Side-chain swaps in a minibinder against A-type ATP synthase subunit E

A lone tryptophan stands among the residues of a largely helical, hydrophobic site on subunit E of the A-type ATP synthase from Methanomicrobiales, the target of this 65-residue minibinder. All structures and outcomes described here come from computer prediction, and none is an experimental measurement.

Target sequence: MGLEAVLEEIREKGRKEADAIRAESKMDSDRILAEADQKVAGIKAEAEEASTKQAARVTAQEISAANLLVKREILNTQKGLLDEVYEGTIAEIAKLPESFHREAIKKLLTEAKKEIPKGKIHCNARDEAAAKAVLAEKEFSGFILGEPAHIDGGILIEGEGGELQIDYSYRTFMNKVWESGLKDASDILFG

Starting binder: MKKIKITEEDLKKIENLGDLVRPIVEQYMKYLEENGEEFSIESLIELFQLIFNFYLAYIKVKKKQ

Predicted complex (target, then binder):
């Protein structure tokens, strides 16, 4: 057996071992990259699913918030119309002729006199002349006109000691109408 | 029951609430006189209720226009 034949056999064995190591390294590298690609694909899919769910959640929240705002605006508009009816009614009653307010004051005081025989009455500035005319009648001689009141019409009555008080303002009577008619008003306007 | 003659067609022609309220008051006071009824607190409340009800009808008619 010649020396060169032995040397070539050693070189060939070395070359085959080096090729085997490179092949194994490539297989390991390919496996690592494939595992990394699978992890990246999984992370991307999870991120896309999370993003889609979050977008849907935000959209649902925005629709819910918009619906709440619409309901609030509807309720505010309904309240505004009901308030307009109440205040408009009082305002138009206040514009009635002086003769109406004088007759109202007379009847209100006649009724109040049953409980408060003597004292003061208070009315607004519009009704001052009417109240004076009523108080000039003998049957109301126990009453005097007090300071002006901030009312839309009618009278406030107080007894001599200030212990008894009656509110016969138009707004007090309108509140009674309002309490009994509010549901009907709402049904007529919004039903 | 009070006889107030204001129709839906009349309400359509009314431009402001004041044109509605005065006829209601006039018809109501005439009704009391014709029936020998005295103006009272109950009458006042009834009148306010009539004005309120006609104001509602007025707004409903104007809302449709």
């Amino acid at each position: 057996m010649g020396l060169e034949a032995v040397l070539e056999e050693i070189r060939e064995k070395g070359r085959k071992e080096a090729d085997a190591i490179r092949a194994e390294s490539k297989m390991d590298s390919d496996r690592i990259l494939a595992e990394a690609d699978q992890k990246v694909a999984g992370i991307k899919a999870e991120a896309e699913e999370a993003s889609t769910k979050q977008a849907a959640r935000v959209t649902a929240q925005e629709i819910s918030a918009a619906n709440l705002l619409v309901k609030r605006e509807i309720l505010n508009t309904q309240k505004g119309l009901l308030d307009e009816v109440y205040e408009g009614t009082i305002a138009e009653i206040a514009k009635l002729p002086e003769s109406f307010h004088r007759e109202a004051i007379k009847k209100l005081l006649t009724e109040a006199k049953k409980e408060i025989p003597k004292g003061k009455i208070h009315c607004n500035a519009r009704d001052e002349a009417a109240a004076k005319a009523v108080l000039a009648e003998k049957e109301f001689s126990g009453f005097i006109l007090g300071e002006p009141a901030h009312i839309d019409g009618g009278i406030l009555i107080e007894g001599e000691g200030g212990e008894l008080q009656i509110d016969y303002s138009y707004r007090t009577f309108m509140n009674k109408v309002w309490e009994s008619g509010l549901k009907d008003a709402s049904d007529i306007l919004f039903g | 029951m009070k006889k107030i003659k204001i129709t839906e067609e009349d309400l359509k022609k009314i431009e402001n609430l004041g044109d509605l309220v005065r006829p209601i008051v006039e018809q109501y006071m005439k009704y009391l006189e014709e029936n020998g009824e005295e103006f009272s607190i109950e009458s006042l409340i009834e009148l306010f209720q009539l004005i309120f009800n006609f104001y509602l009808a007025y707004i409903k008619v104007k809302k449709k226009q």

The binder's helix 3 lies along target residues that include V85, T89, F173 and the tryptophan, W178. Its helix 2 meets target E92, L96 and F100, and the connecting loop reaches target K107. Each variant is compared with the baseline, the best design up to that point. Swaps always refer to the binder.

The first variant is Q27K/I41K/K63L. Binder I41, on helix 3, packs against target L108, E111, Y168 and F173, while Q27 and K63 make no stable contact. The combination is predicted to be advantageous and becomes the baseline. K41 keeps all four partners, binder M29 now reaches target F100, and binder E42 comes near the like-charged target E111. Lysine may suit this spot by offering both a hydrocarbon stem and a positive tip near E111, although no salt bridge is seen and the swap is not tested alone.

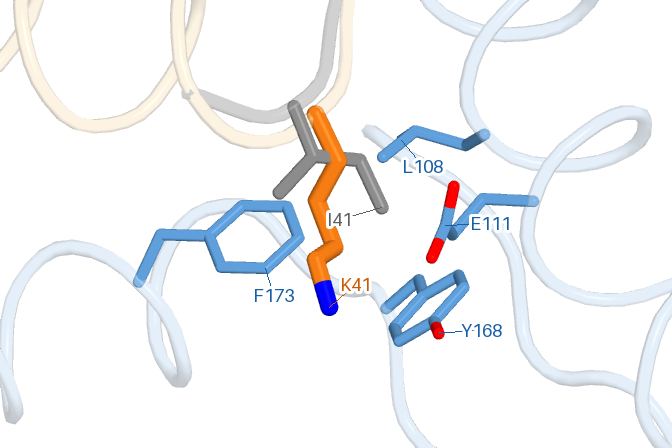
I41K beside target L108, E111, Y168 and F173, with the old side chain gray, the new one orange and target residues blue. The close-ups each come from a single predicted structure, whose polar contacts are dashed; a bond that most other predictions lack is treated as absent in the text.

L47Y/Y55E/L56K alters helix 3, where L47 touches target F100, Y55 covers V85, G88 and T89, and L56 meets V85, A185, I188 and L189. The variant is a far poorer predicted binder and cannot be placed reliably on the target. Putting two charges against a nonpolar surface is a plausible cause.

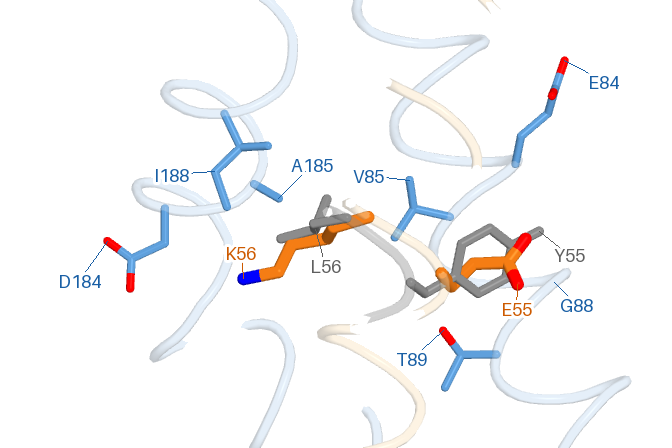
Y55E and L56K with target E84, V85, G88, T89, D184, A185 and I188.

In L17I/V25I/F48A, the helix 2 residues L17 and V25 start out against target E92 and L96/F100, respectively, and F48 of helix 3 sits among target I93, Y170, F173 and M174. These swaps are expected to reduce affinity sharply, and the binding mode becomes uncertain. Removing the ring from an aromatic cluster probably leaves a cavity, though the two isoleucines may contribute.

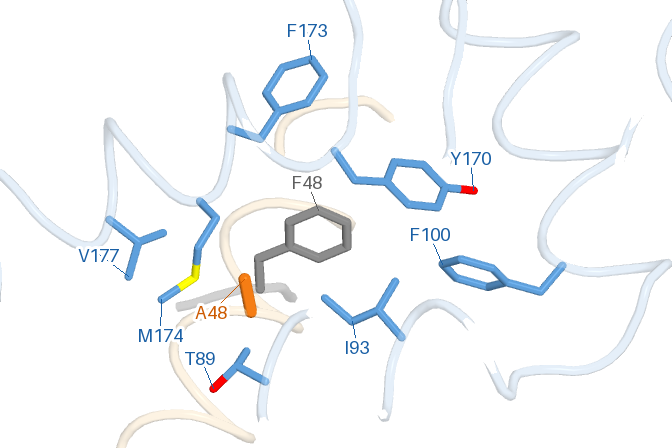
F48A amid target T89, I93, F100, Y170, F173, M174 and V177.

L44W/K60E replaces a leucine that contacts target F100, L108 and F173, and a lysine that rests on target I188. The pair is predicted to be very damaging, leaving no dependable model of the complex. Tryptophan may be too large for the space that leucine fills, but the charge reversal cannot be ruled out.

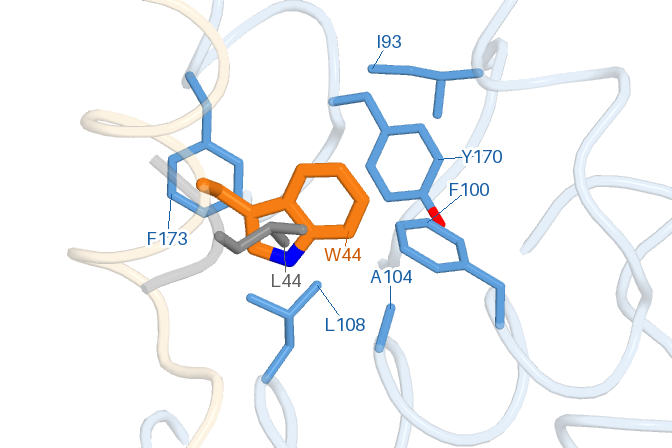
L44W with target I93, F100, A104, L108, Y170 and F173.

F39R/K41R places arginines at the loop's F39, which leans on target E103, and at K41, which adjoins target L108, E111, Y168 and F173. This is expected to hurt considerably, and no convincing arrangement emerges. Both sites have a glutamate nearby, so charge complementarity alone appears insufficient, perhaps because the phenylalanine's packing matters more.

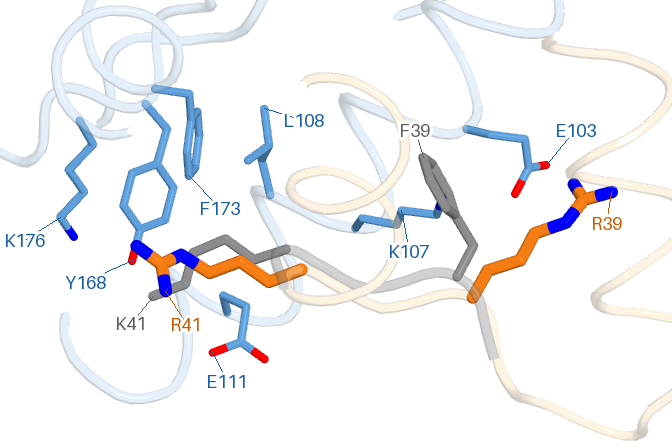
F39R and K41R near target E103, K107, L108, E111, Y168, F173 and K176.

P23F/K64E changes one residue in helix 2 and one at the end of helix 3, neither in steady contact with the target. The result is a better predicted binder and is carried forward. The new side chains also stay off the target, so contacts do not explain the gain. Removing a proline may make helix 2 more regular.

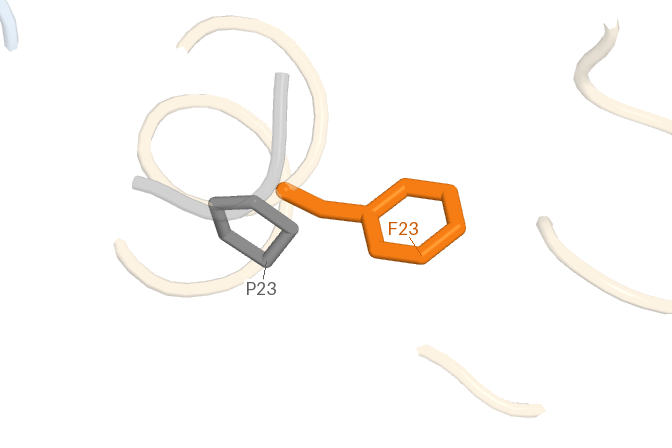
P23F, with no target residue near enough to be drawn.

K41F/I59L exchanges the lysine beside target L108, E111, Y168 and F173, along with an isoleucine now touching target L189. The swaps are predicted to be strongly harmful. Both new residues keep the old partners, and binder F39 gains a backbone hydrogen bond to target K107. However, binder L44 trades target F100 and F173 for A104, and binder Y55 loses G88. A rigid ring at position 41 may disturb the packing around it.

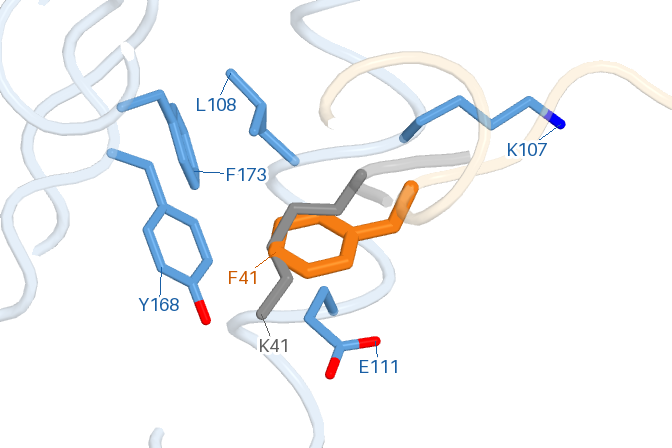
K41F against target K107, L108, E111, Y168 and F173.

F39V/L56F shrinks the loop residue on target E103 and enlarges the leucine on target V85, A185, I188 and L189. Predicted binding is much poorer, with no trustworthy placement of the binder. Lost packing at position 39 or crowding at 56 could be responsible.

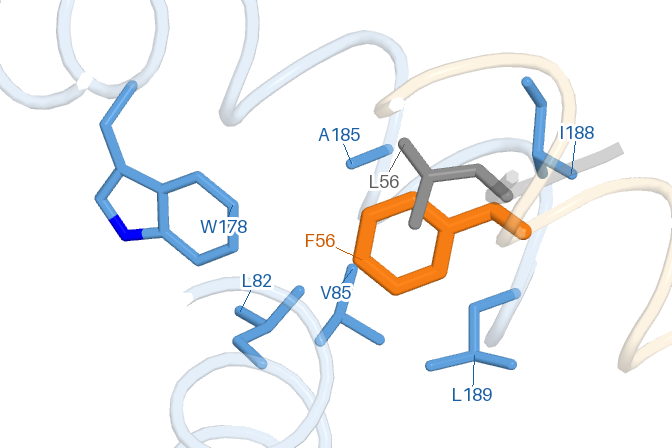
L56F among target L82, V85, W178, A185, I188 and L189.

V21Y/F52W adds bulk to both helices, where V21 touches target E92 and L96, and F52 touches V85, V177, W178 and A185. The variant is expected to reduce affinity greatly and yields no well-defined complex. Either larger ring might hold the helices away from the target.

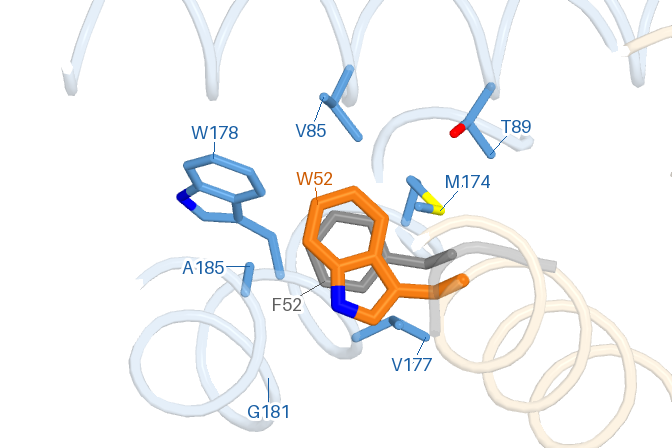
F52W with target V85, T89, M174, V177, W178, G181 and A185.

E42Y/Q49L/Y55M removes the glutamate near target E111, the glutamine on V177 and the tyrosine over V85, G88 and T89. Together the swaps are predicted to be highly damaging, and the binder's position is unresolved. Relieving an apparent charge repulsion is not enough here, and the old contacts do not single out a cause.

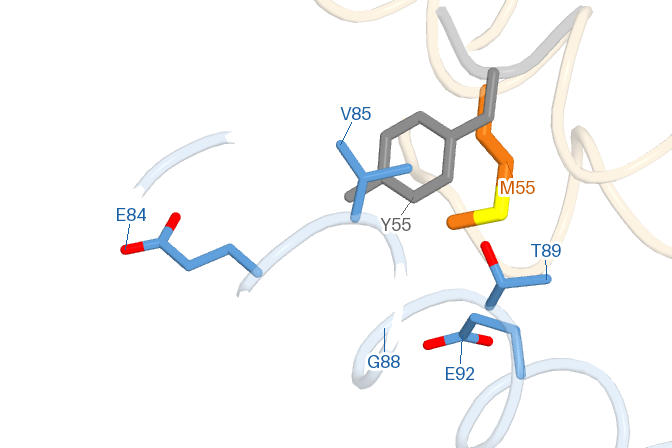
Y55M beside target E84, V85, G88, T89 and E92.

S40E/L56F changes a loop serine that only grazes target K107 and, again, the leucine on V85, A185, I188 and L189. It is a much poorer predicted binder, without a reliable docking position. L56F is common to two such results, which suggests that a ring fits badly there, although it never appears alone.

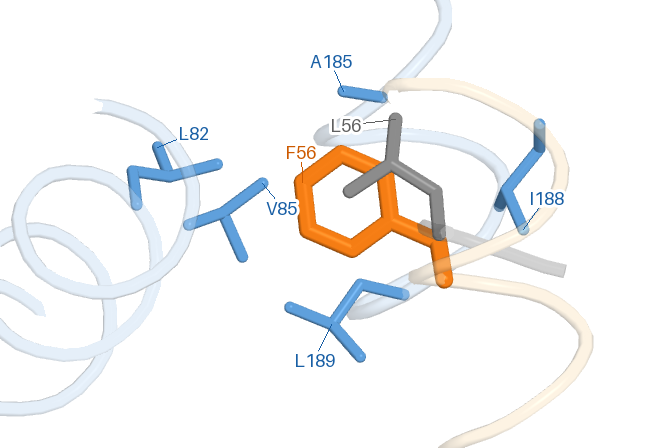
L56F next to target L82, V85, A185, I188 and L189.

F48W/Y55F/L56P affects the helix 3 residues in the target's Y170/F173 cluster, over G88 and T89, and against A185 and I188, respectively. The set is expected to hurt badly and gives no credible bound structure. Proline probably disrupts the helix, so the variant says little about either aromatic swap.

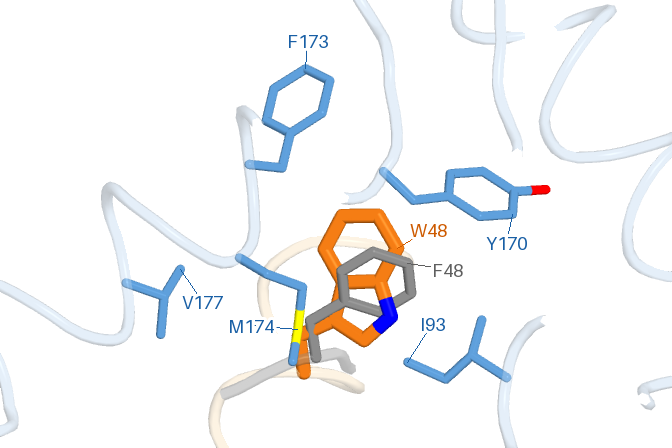
F48W with target I93, Y170, F173, M174 and V177.

G18A/L50N/Y55A involves a glycine that brushes target E92, a leucine with no lasting target contact, and the tyrosine on V85, G88 and T89. It is expected to enhance affinity and becomes the baseline. A18 still just brushes E92, N50 stays off the target, and A55 touches only V85. The binder shifts: its L17 leaves target G88 and E92 for V85, V21 gains T89, R22 gains E92, and L44 loses F100. Alanine at 55 may leave room for this reseating in a way that glutamate, methionine and phenylalanine would not, while alanine at 18 may firm up helix 2. Neither effect is isolated.

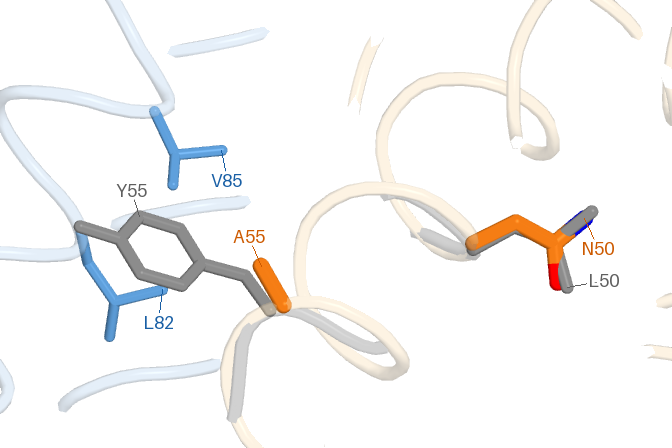
Y55A and L50N with target L82 and V85, the old binder superimposed on the new pose.

I24V/F54Y makes a conservative swap in each of helices 2 and 3, at residues with no consistent target partner. The pair is predicted to be helpful and is retained. Neither new residue engages the target, leaving the gain unexplained by contacts.

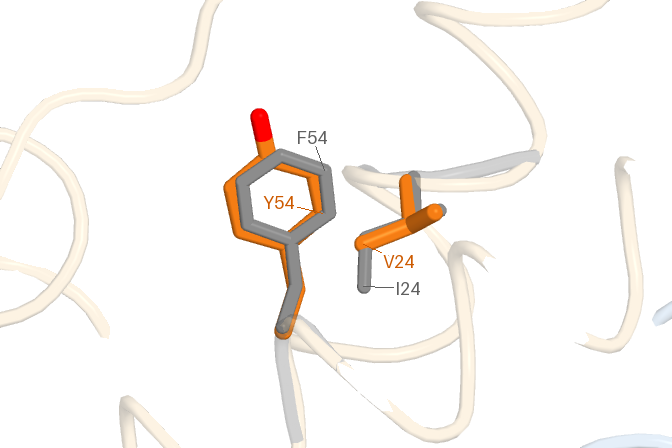
I24V and F54Y, with no target residue within drawing range.

L17F/K41L/F52I spans the interface. In the shifted pose, L17 contacts target L81, E84 and V85, K41 contacts L108, E111, Y168 and F173, and F52 contacts L82, W178, G181 and L182. The variant is predicted to be severely harmful. The binder moves again, with F17 on target G88, T89 and E92, L41 keeping only E111 and F173, and I52 on M174, V177 and W178. Binder V21 loses T89 and R22 loses its salt bridge to E92. New contacts from binder F39, L44 and L47 apparently fail to compensate for the undoing of the baseline's fit.

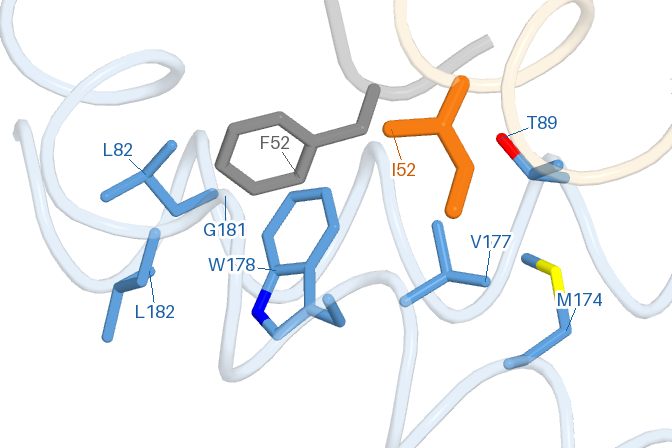
F52I with target L82, T89, M174, V177, W178, G181 and L182.

L17V/I51N shortens the leucine on target L81, E84 and V85 and makes the residue on target T89 polar. It is expected to lower affinity substantially. V17 no longer reaches L81, N51 stays on T89, binder L56 loses target Q78, and binder E42 moves away from E111. Shorter reach at 17 and a partly buried amide at 51 are both plausible costs.

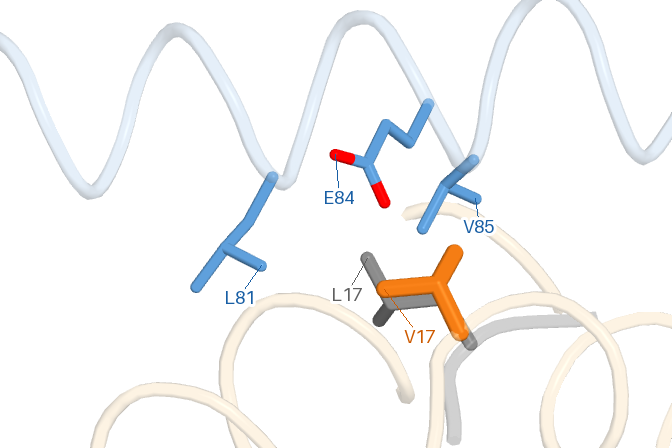
L17V beside target L81, E84 and V85.

The best design overall is the baseline established by I24V/F54Y, which also carries Q27K/I41K/K63L, P23F/K64E and G18A/L50N/Y55A. It is a far better predicted binder than the start, and its interface is modelled with confidence.

Final binder: MKKIKITEEDLKKIENLADLVRFVVEKYMKYLEENGEEFSKESLIELFQNIFNYALAYIKVKLEQ

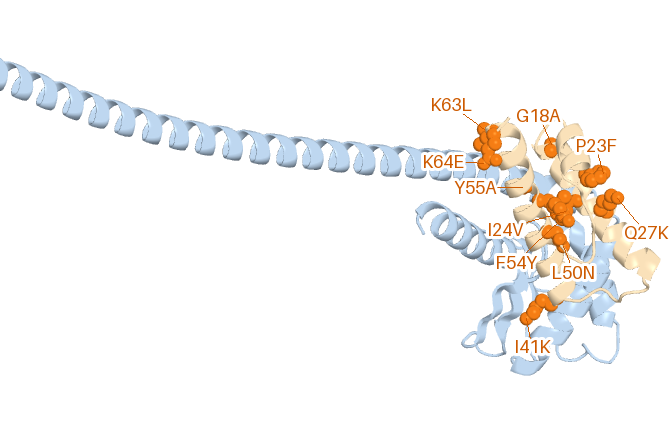
The final complex, with the target pale blue, the binder pale orange and side chains that differ from the start shown as orange spheres.

For this target, the predictions favor a closely fitted hydrophobic face on helix 3. Binder F48 and L44 meet target Y170 and F173, F52 lies against W178 and L182, and I51, L56 and I59 supply aliphatic packing along the target helix from Q78 to T89. They favor a small residue at binder position 55 over target V85, leucine at 17 reaching L81, valine at 21 on T89, and phenylalanine at 39 on F100. Charges sit at the margins, with binder K41 beside target E111 and Y168, and salt bridges from R22 to E92 and from E38 to K107. Because every swap came with others, these preferences are inferences. On the same basis, the predictions argue against extra bulk at binder positions 21, 44, 52 and 56, smaller side chains at 17, 39, 48 and 52, charge or proline within the hydrophobic face, and replacing K41 with arginine or a large nonpolar residue.